# Designing a minibinder for the sheet edge of an I42 family protein

The edge of a β-sheet poses a mixed chemical problem. Its backbone offers hydrogen bonds to a well-aligned partner, but that partner must also suit the side chains around it. At this site, on a protease inhibitor I42 family protein from Tenacibaculum, aromatic and aliphatic groups lie among acids and lysines, so a binder has to cover greasy surface while accommodating both kinds of charge.

The target sequence: MINIIRKSSLVLMLVTLLASCNDNDELVIDKNPLNAKIEFKKAKGLDIQVIGTSDDKTADYEWEVIDEVEKKAQRYKAENNEGKAVLGWGPRLGVTKFTLIITSKQQKEPIKVTKEFTRTQKEIDDHNGK

The starting minibinder, 83 residues long: MSEEEIRRIAVRILRAIERGEIREKDVFPGPSEDLFDLAGEYVDDDGNIFYLGVANYLDPPLLYVSYDGEIYIFSIDSLRADQ

At the start, the binder's fourth strand pairs with the target through backbone hydrogen bonds from I71 and I73 to target K77 and E79. Its third strand lies against target Y76, V86 and L87, while loops and helices meet the surrounding surface.

Every structure and effect on binding described here comes from a prediction model, so each is a plausible guess and none is a measurement. Each design is made from, and compared with, the best sequence so far, called the parent sequence.

## Design 1: Y64T

Y64T, in the binder's third strand, is predicted to be neutral. The tyrosine rests against target Y76 and hydrogen-bonds to the backbone of target G88, whereas the shorter threonine makes no lasting contact. New contacts elsewhere may compensate, including binder P31 with target Y76 and a salt bridge from binder E70 to target K77. The parent sequence keeps Y64.

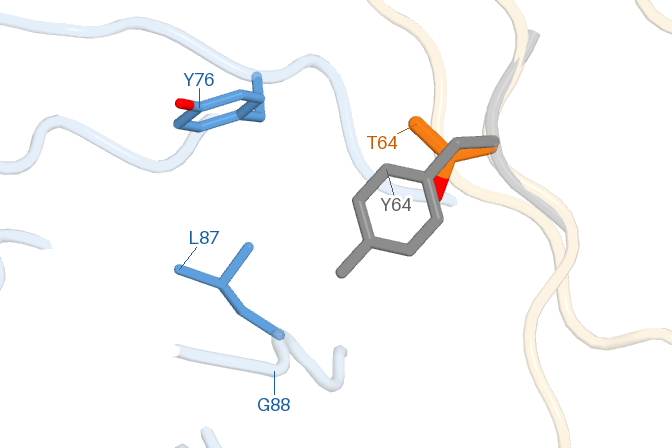
Y64T beside target Y76, L87 and G88, with the old side chain in gray, the new one in orange and target residues in blue. Throughout, dashed lines are the polar contacts of just the one model drawn; the text goes by what most predictions agree on, which may be fewer bonds.

## Design 2: E33S

The loop substitution E33S is predicted to boost binding, and it is carried forward. Neither side chain holds a steady contact with the target. However, nearby binder L35 now settles against target D47, G88 and W89, while binder P29 leaves target W89 and binder F74 leaves target E79. The benefit is probably indirect, with serine letting the loop present its leucine more effectively.

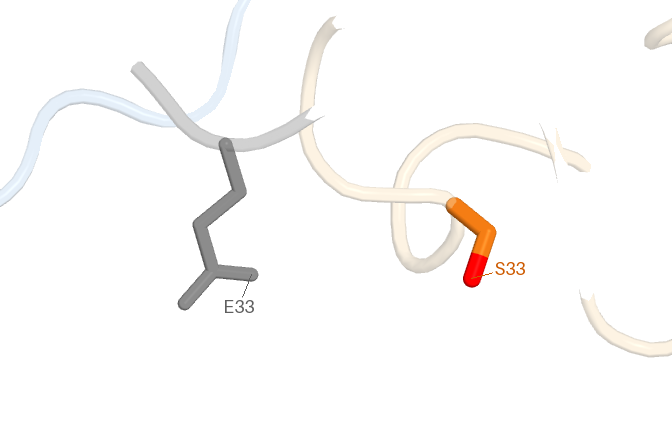
E33S, with the old binder laid onto the new pose and no target residue close enough to draw.

## Design 3: D59K

D59K, in another binder loop, scores below the parent sequence and is dropped. The backbone hydrogen bond to target Q49 survives, but binder L35 loses target G88 and W89, and binder E70 no longer forms a salt bridge with target K77. A positive charge may be unwelcome near a region that carries target K41 and K44, although no direct clash appears.

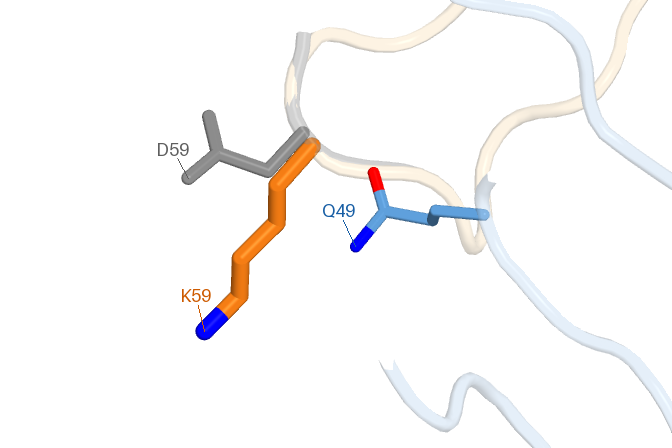
D59K beside target Q49.

## Design 4: P31M, Y64Q and Y72E

Together, P31M, Y64Q and Y72E are computed to be strongly unfavorable. In the parent sequence, loop residue P31 touches target Y76 and W89, while strand residues Y64 and Y72 cover target Y76, L87 and K77. All three rings give way to flexible chains, which plausibly removes well-fitted surface. The variant cannot be placed reliably on the target, so its contacts are unknown, and it is discarded.

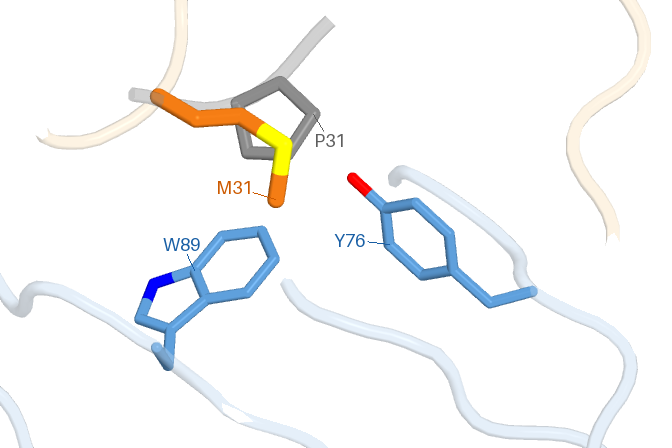
P31M near target Y76 and W89, with the old binder laid onto the new pose.

## Design 5: E3R

Reversing a charge in the binder's first helix with E3R is predicted to be beneficial. The glutamate sits close to target D60, acid against acid. Arginine turns that encounter into a salt bridge, lies along target D60 and K77, and hydrogen-bonds to the backbone of target Y61 and A78. Its long reach and several hydrogen-bond donors seem well matched to a spot offering both a carboxylate and backbone carbonyls. R3 joins the parent sequence.

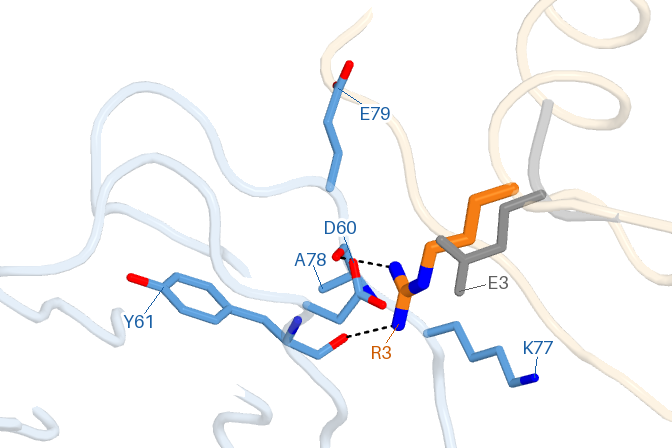
E3R among target D60, Y61, K77, A78 and E79.

## Design 6: S33P

S33P is predicted to diminish binding, so serine stays. This loop position still has no steady partner, but binder L35 comes away from target G88 and W89, and binder Y57 from target A43. Proline restricts the backbone and may block the loop shape that serine allows. As in design 2, position 33 appears to act through its neighbors.

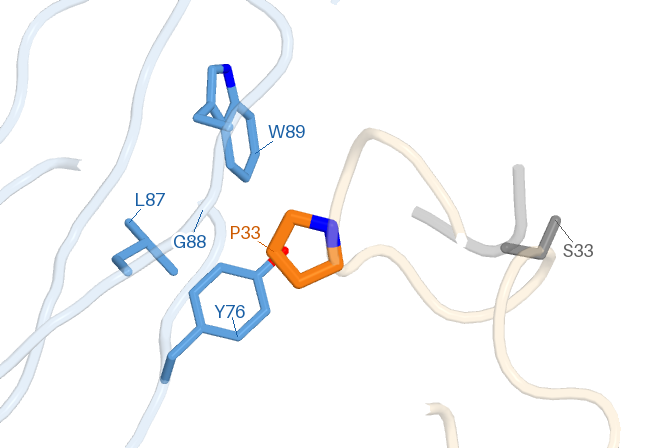
S33P with target Y76, L87, G88 and W89, the old binder overlaid on the new pose.

## Design 7: R3K, Y64R and F74M

The combination of R3K, Y64R and F74M scores far below the parent sequence and is set aside. In the first helix, lysine keeps the salt bridge to target D60 but lacks arginine's hydrogen bonds to the target backbone. Binder R64 still reaches target Y76 and G88 but loses L87, and binder M74 only grazes target E79. Binder L35 also loses target G88 and W89. The interface thins in several places, and no substitution can be blamed alone.

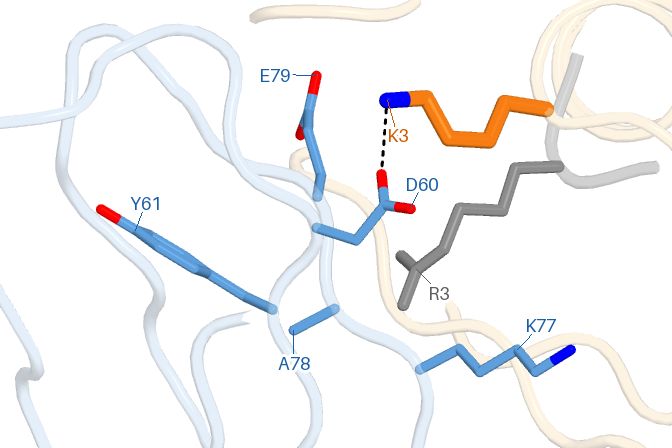
R3K among target D60, Y61, K77, A78 and E79.

## Design 8: Y64V, E70Q and F74I

The strand substitutions Y64V, E70Q and F74I are predicted to be highly deleterious and are not kept. They remove the ring that covers target Y76 and L87, the charge that pairs with target K77, and the ring beside target E79. No trustworthy bound arrangement emerges. Since losing Y64 alone is tolerated in design 1, the cost may come from giving up several supports together.

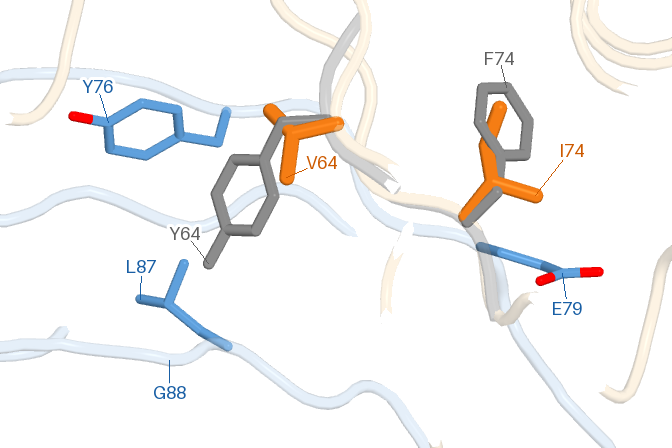
Y64V and F74I with target Y76, E79, L87 and G88.

## Design 9: L35T, I73V and S78R

With L35T, I73V and S78R, the design scores level with the parent sequence, which stays unchanged. In the loop, threonine gives up leucine's contacts with target G88 and W89 and merely brushes target D47. Binder V73 preserves the strand pairing. In the second helix, R78 replaces a hydrogen bond to target E79 with salt bridges to target E79 and E82 and a hydrogen bond to target N81. Gains at the helix may offset losses at the loop.

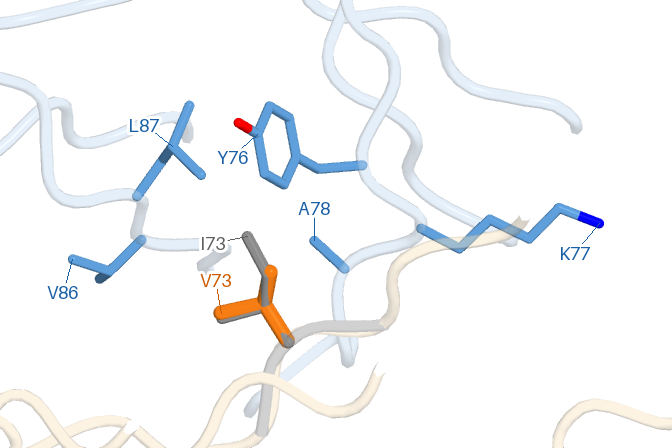
I73V with target Y76, K77, A78, V86 and L87.

## Design 10: L35S, L58E and I73P

L35S, L58E and I73P are predicted to diminish binding sharply and are rejected. The loop leucines that lie against target G88, W89 and Q49 become polar. Proline also lacks the amide hydrogen that a strand residue donates to its partner, making it a poor chemical fit where binder I73 pairs with target K77 and E79. Either change could matter, but the modelled placement is too uncertain to show what happens.

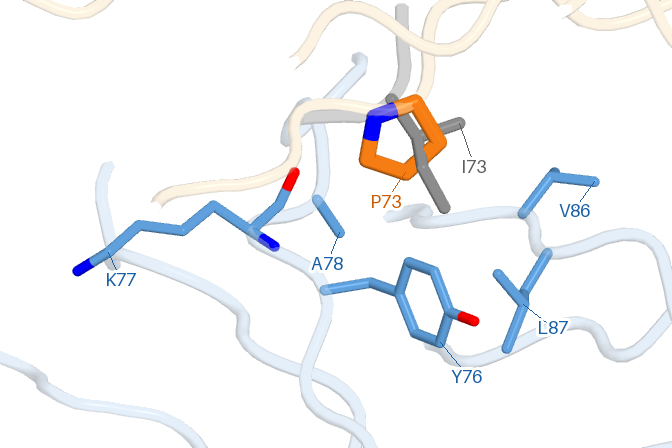
I73P with target Y76, K77, A78, V86 and L87.

## Design 11: V27S, L35I and Q83L

The loop substitutions V27S, L35I and Q83L are computed to be favorable, and all three enter the parent sequence. Isoleucine keeps leucine's contacts with target G88 and W89, while binder positions 27 and 83 have no steady partner before or after. What is new is that binder S32 leans on target W89 and hydrogen-bonds to the backbone of target G90. This suggests a better-seated loop, though which substitution is responsible remains open.

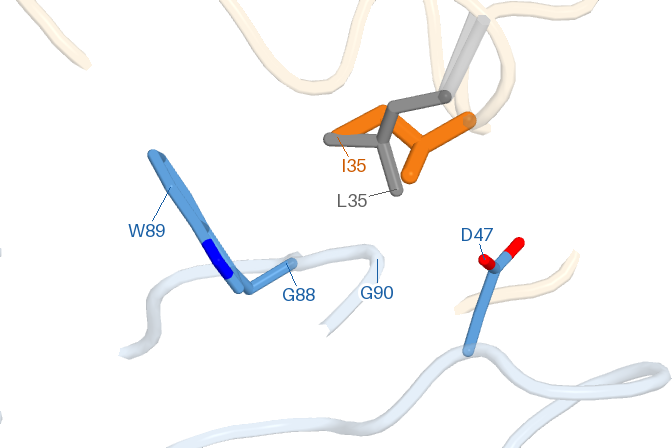
L35I beside target D47, G88, W89 and G90.

## Design 12: Y57H

Y57H makes no clear difference to predicted binding, and tyrosine is retained. At this loop position, histidine still lies against target K44 and hydrogen-bonds to target D47, but no longer reaches target A43. Elsewhere, binder I73 picks up target L87. A smaller ring with a polar group seems able to do much the same job.

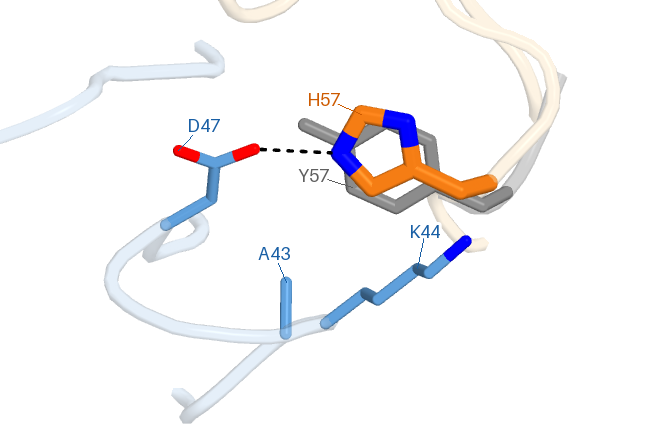
Y57H beside target A43, K44 and D47.

## Design 13: L62D, F74K and S78R

Combining L62D, F74K and S78R is predicted to be severely deleterious, and none is adopted. In the parent sequence, L62 covers target V86 and L87, while F74 and S78 meet target E79. The variant has no dependable bound structure. S78R also appears in the neutral design 9, so suspicion falls on the other two substitutions. An aspartate facing valine and leucine would be especially costly, since it must shed water without gaining a polar partner.

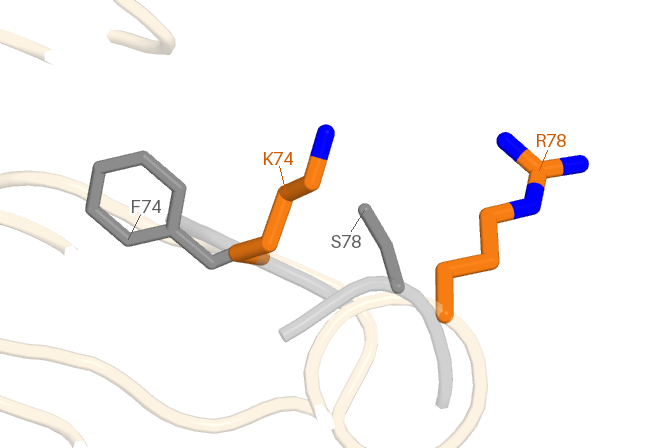
S78R and F74K, with the old binder laid onto the new pose and no target residue near enough to draw.

## Design 14: D59H

D59H is computed to be neutral, and the parent sequence keeps aspartate. The loop's hydrogen bond to target Q49 uses the binder's backbone, so histidine preserves it. Read alongside design 3, this suggests that a negative charge is dispensable here, and that a mostly uncharged histidine is easier to accommodate than a positive lysine.

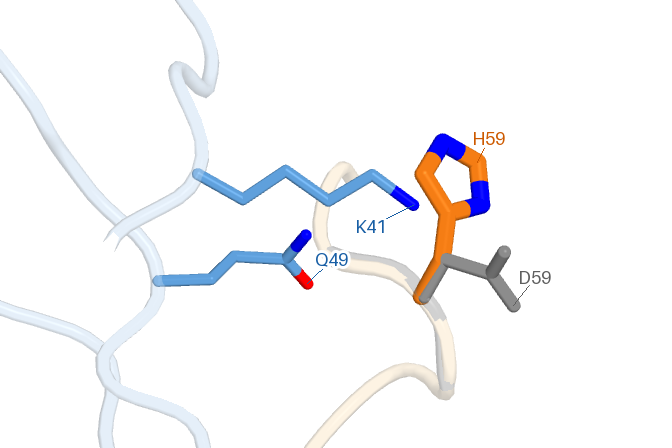
D59H near target K41 and Q49.

## Design 15: I73V

On its own, I73V scores about the same as the parent sequence and is not carried forward. Valine, one carbon smaller, loses touch with target A78 but keeps the contact with target Y76 and the backbone bonds to target K77 and E79. Both residues are β-branched and favor strands, which may matter more here than the extra reach.

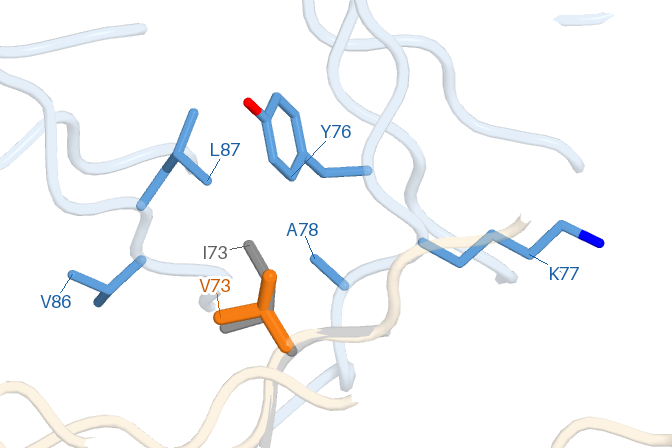
I73V among target Y76, K77, A78, V86 and L87.

## Design 16: R7F, L62M and S78N

R7F, L62M and S78N are computed to be unfavorable as a set and are dropped. In the first helix, phenylalanine cannot replace arginine's salt bridge to target E79. Binder M62 reaches target V86 but not L87, and binder R3 loses its hold on target Y61 and K77. Binder N78 keeps a hydrogen bond to target E79 and adds one to N81, but the gains apparently fall short of the losses.

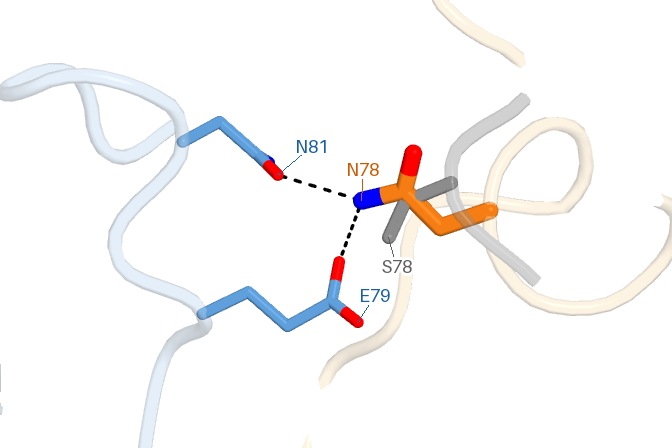
S78N beside target E79 and N81.

## Design 17: R3E, Y64E and I73A

The design carrying R3E, Y64E and I73A scores far below the parent sequence and is discarded. R3E puts an acid back beside target D60, undoing the favorable change of design 5. Binder E64 only skims target Y76, L87 and G88, and binder A73 keeps its backbone bonds but loses target Y76. The shares of the damage are unclear, but intact strand pairing is evidently not enough to sustain predicted binding.

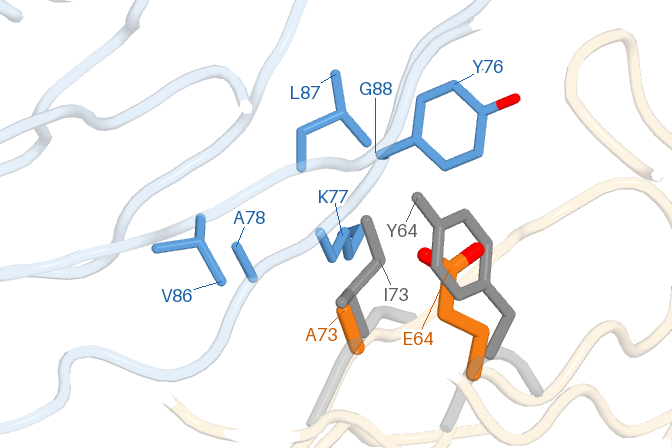
I73A and Y64E with target Y76, K77, A78, V86, L87 and G88.

## Design 18: Y57E, I71E and Y72W

Y57E, I71E and Y72W are predicted to diminish binding greatly, leaving the parent sequence in place. Binder E57 stays against target K44 but loses target A43 and the hydrogen bond to target D47. In the fourth strand, E71 and W72 keep their predecessors' contacts, while binder R3 loses part of its grip around target D60, Y61 and K77. These changes only partly explain so large a drop. Placing acids near target D47 and against the ring of target Y76 may add to the cost.

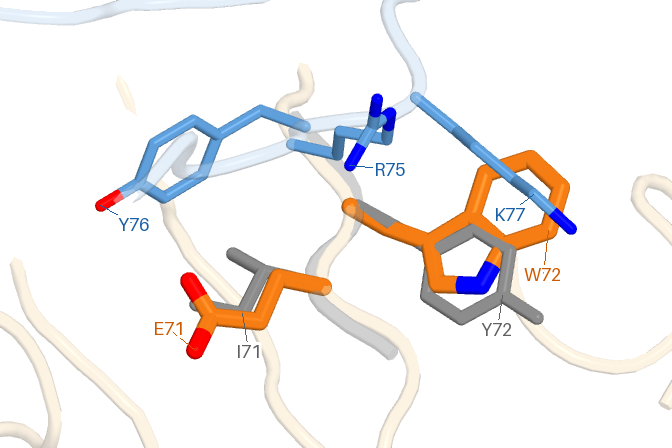
I71E and Y72W beside target R75, Y76 and K77.

## Design 19: P60F

The loop substitution P60F is predicted to be neutral and is not kept. Proline scarcely reaches target V86, whereas phenylalanine lies against both target K84 and V86. Binder D37 gains a salt bridge to target K44, and binder Y57 adds target Q49 and G88. In exchange, binder D59 loses its bond to target Q49 and binder L62 leaves target L87. The larger ring seems to redistribute contacts without a net gain.

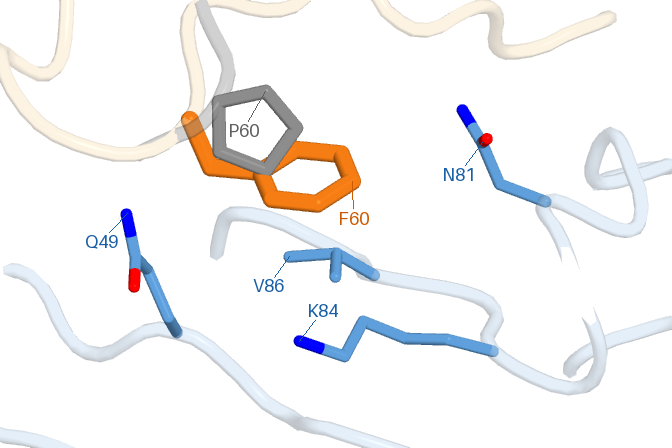
P60F with target Q49, N81, K84 and V86.

## The final design

The best sequence is that of design 11, which carries E3R, V27S, E33S, L35I and Q83L. It scores far above the starting binder, and its interface is predicted with confidence.

The final sequence: MSREEIRRIAVRILRAIERGEIREKDSFPGPSSDIFDLAGEYVDDDGNIFYLGVANYLDPPLLYVSYDGEIYIFSIDSLRADL

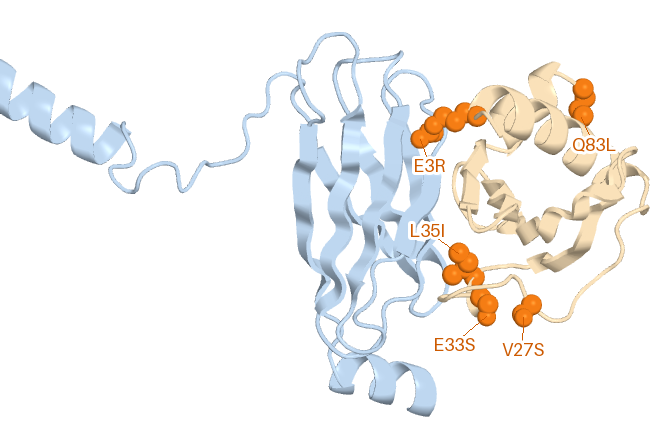
The final complex, with the target in pale blue, the binder in pale orange and the side chains that differ from the start as orange spheres.

## What this target wants

The predictions favor a binder strand paired with target K77 and E79, with nonpolar side chains at binder positions 71 and 73 against target Y76. Isoleucine and valine both serve at 73. Alongside, binder L62 covers target V86 and L87, and the rings of binder Y64, Y72 and F74 add surface, although threonine at 64 is tolerated in the starting sequence.

Around this core, the predictions favor complementary charge. The clearest case is arginine at binder position 3, which engages both target D60 and the neighboring backbone. Binder R7 and E70 likewise pair with target E79 and K77. In the binder's loops, the favored choices are serine at 33, leucine or isoleucine at 35 against target G88 and W89, and a hydrogen-bonding ring at 57 near target D47.

Single substitutions argue against glutamate at binder position 3, proline at 33 and lysine at 59. Combined substitutions warn, less specifically, against proline in the pairing strand, acids facing the target's nonpolar patch, and removing several interface rings at once.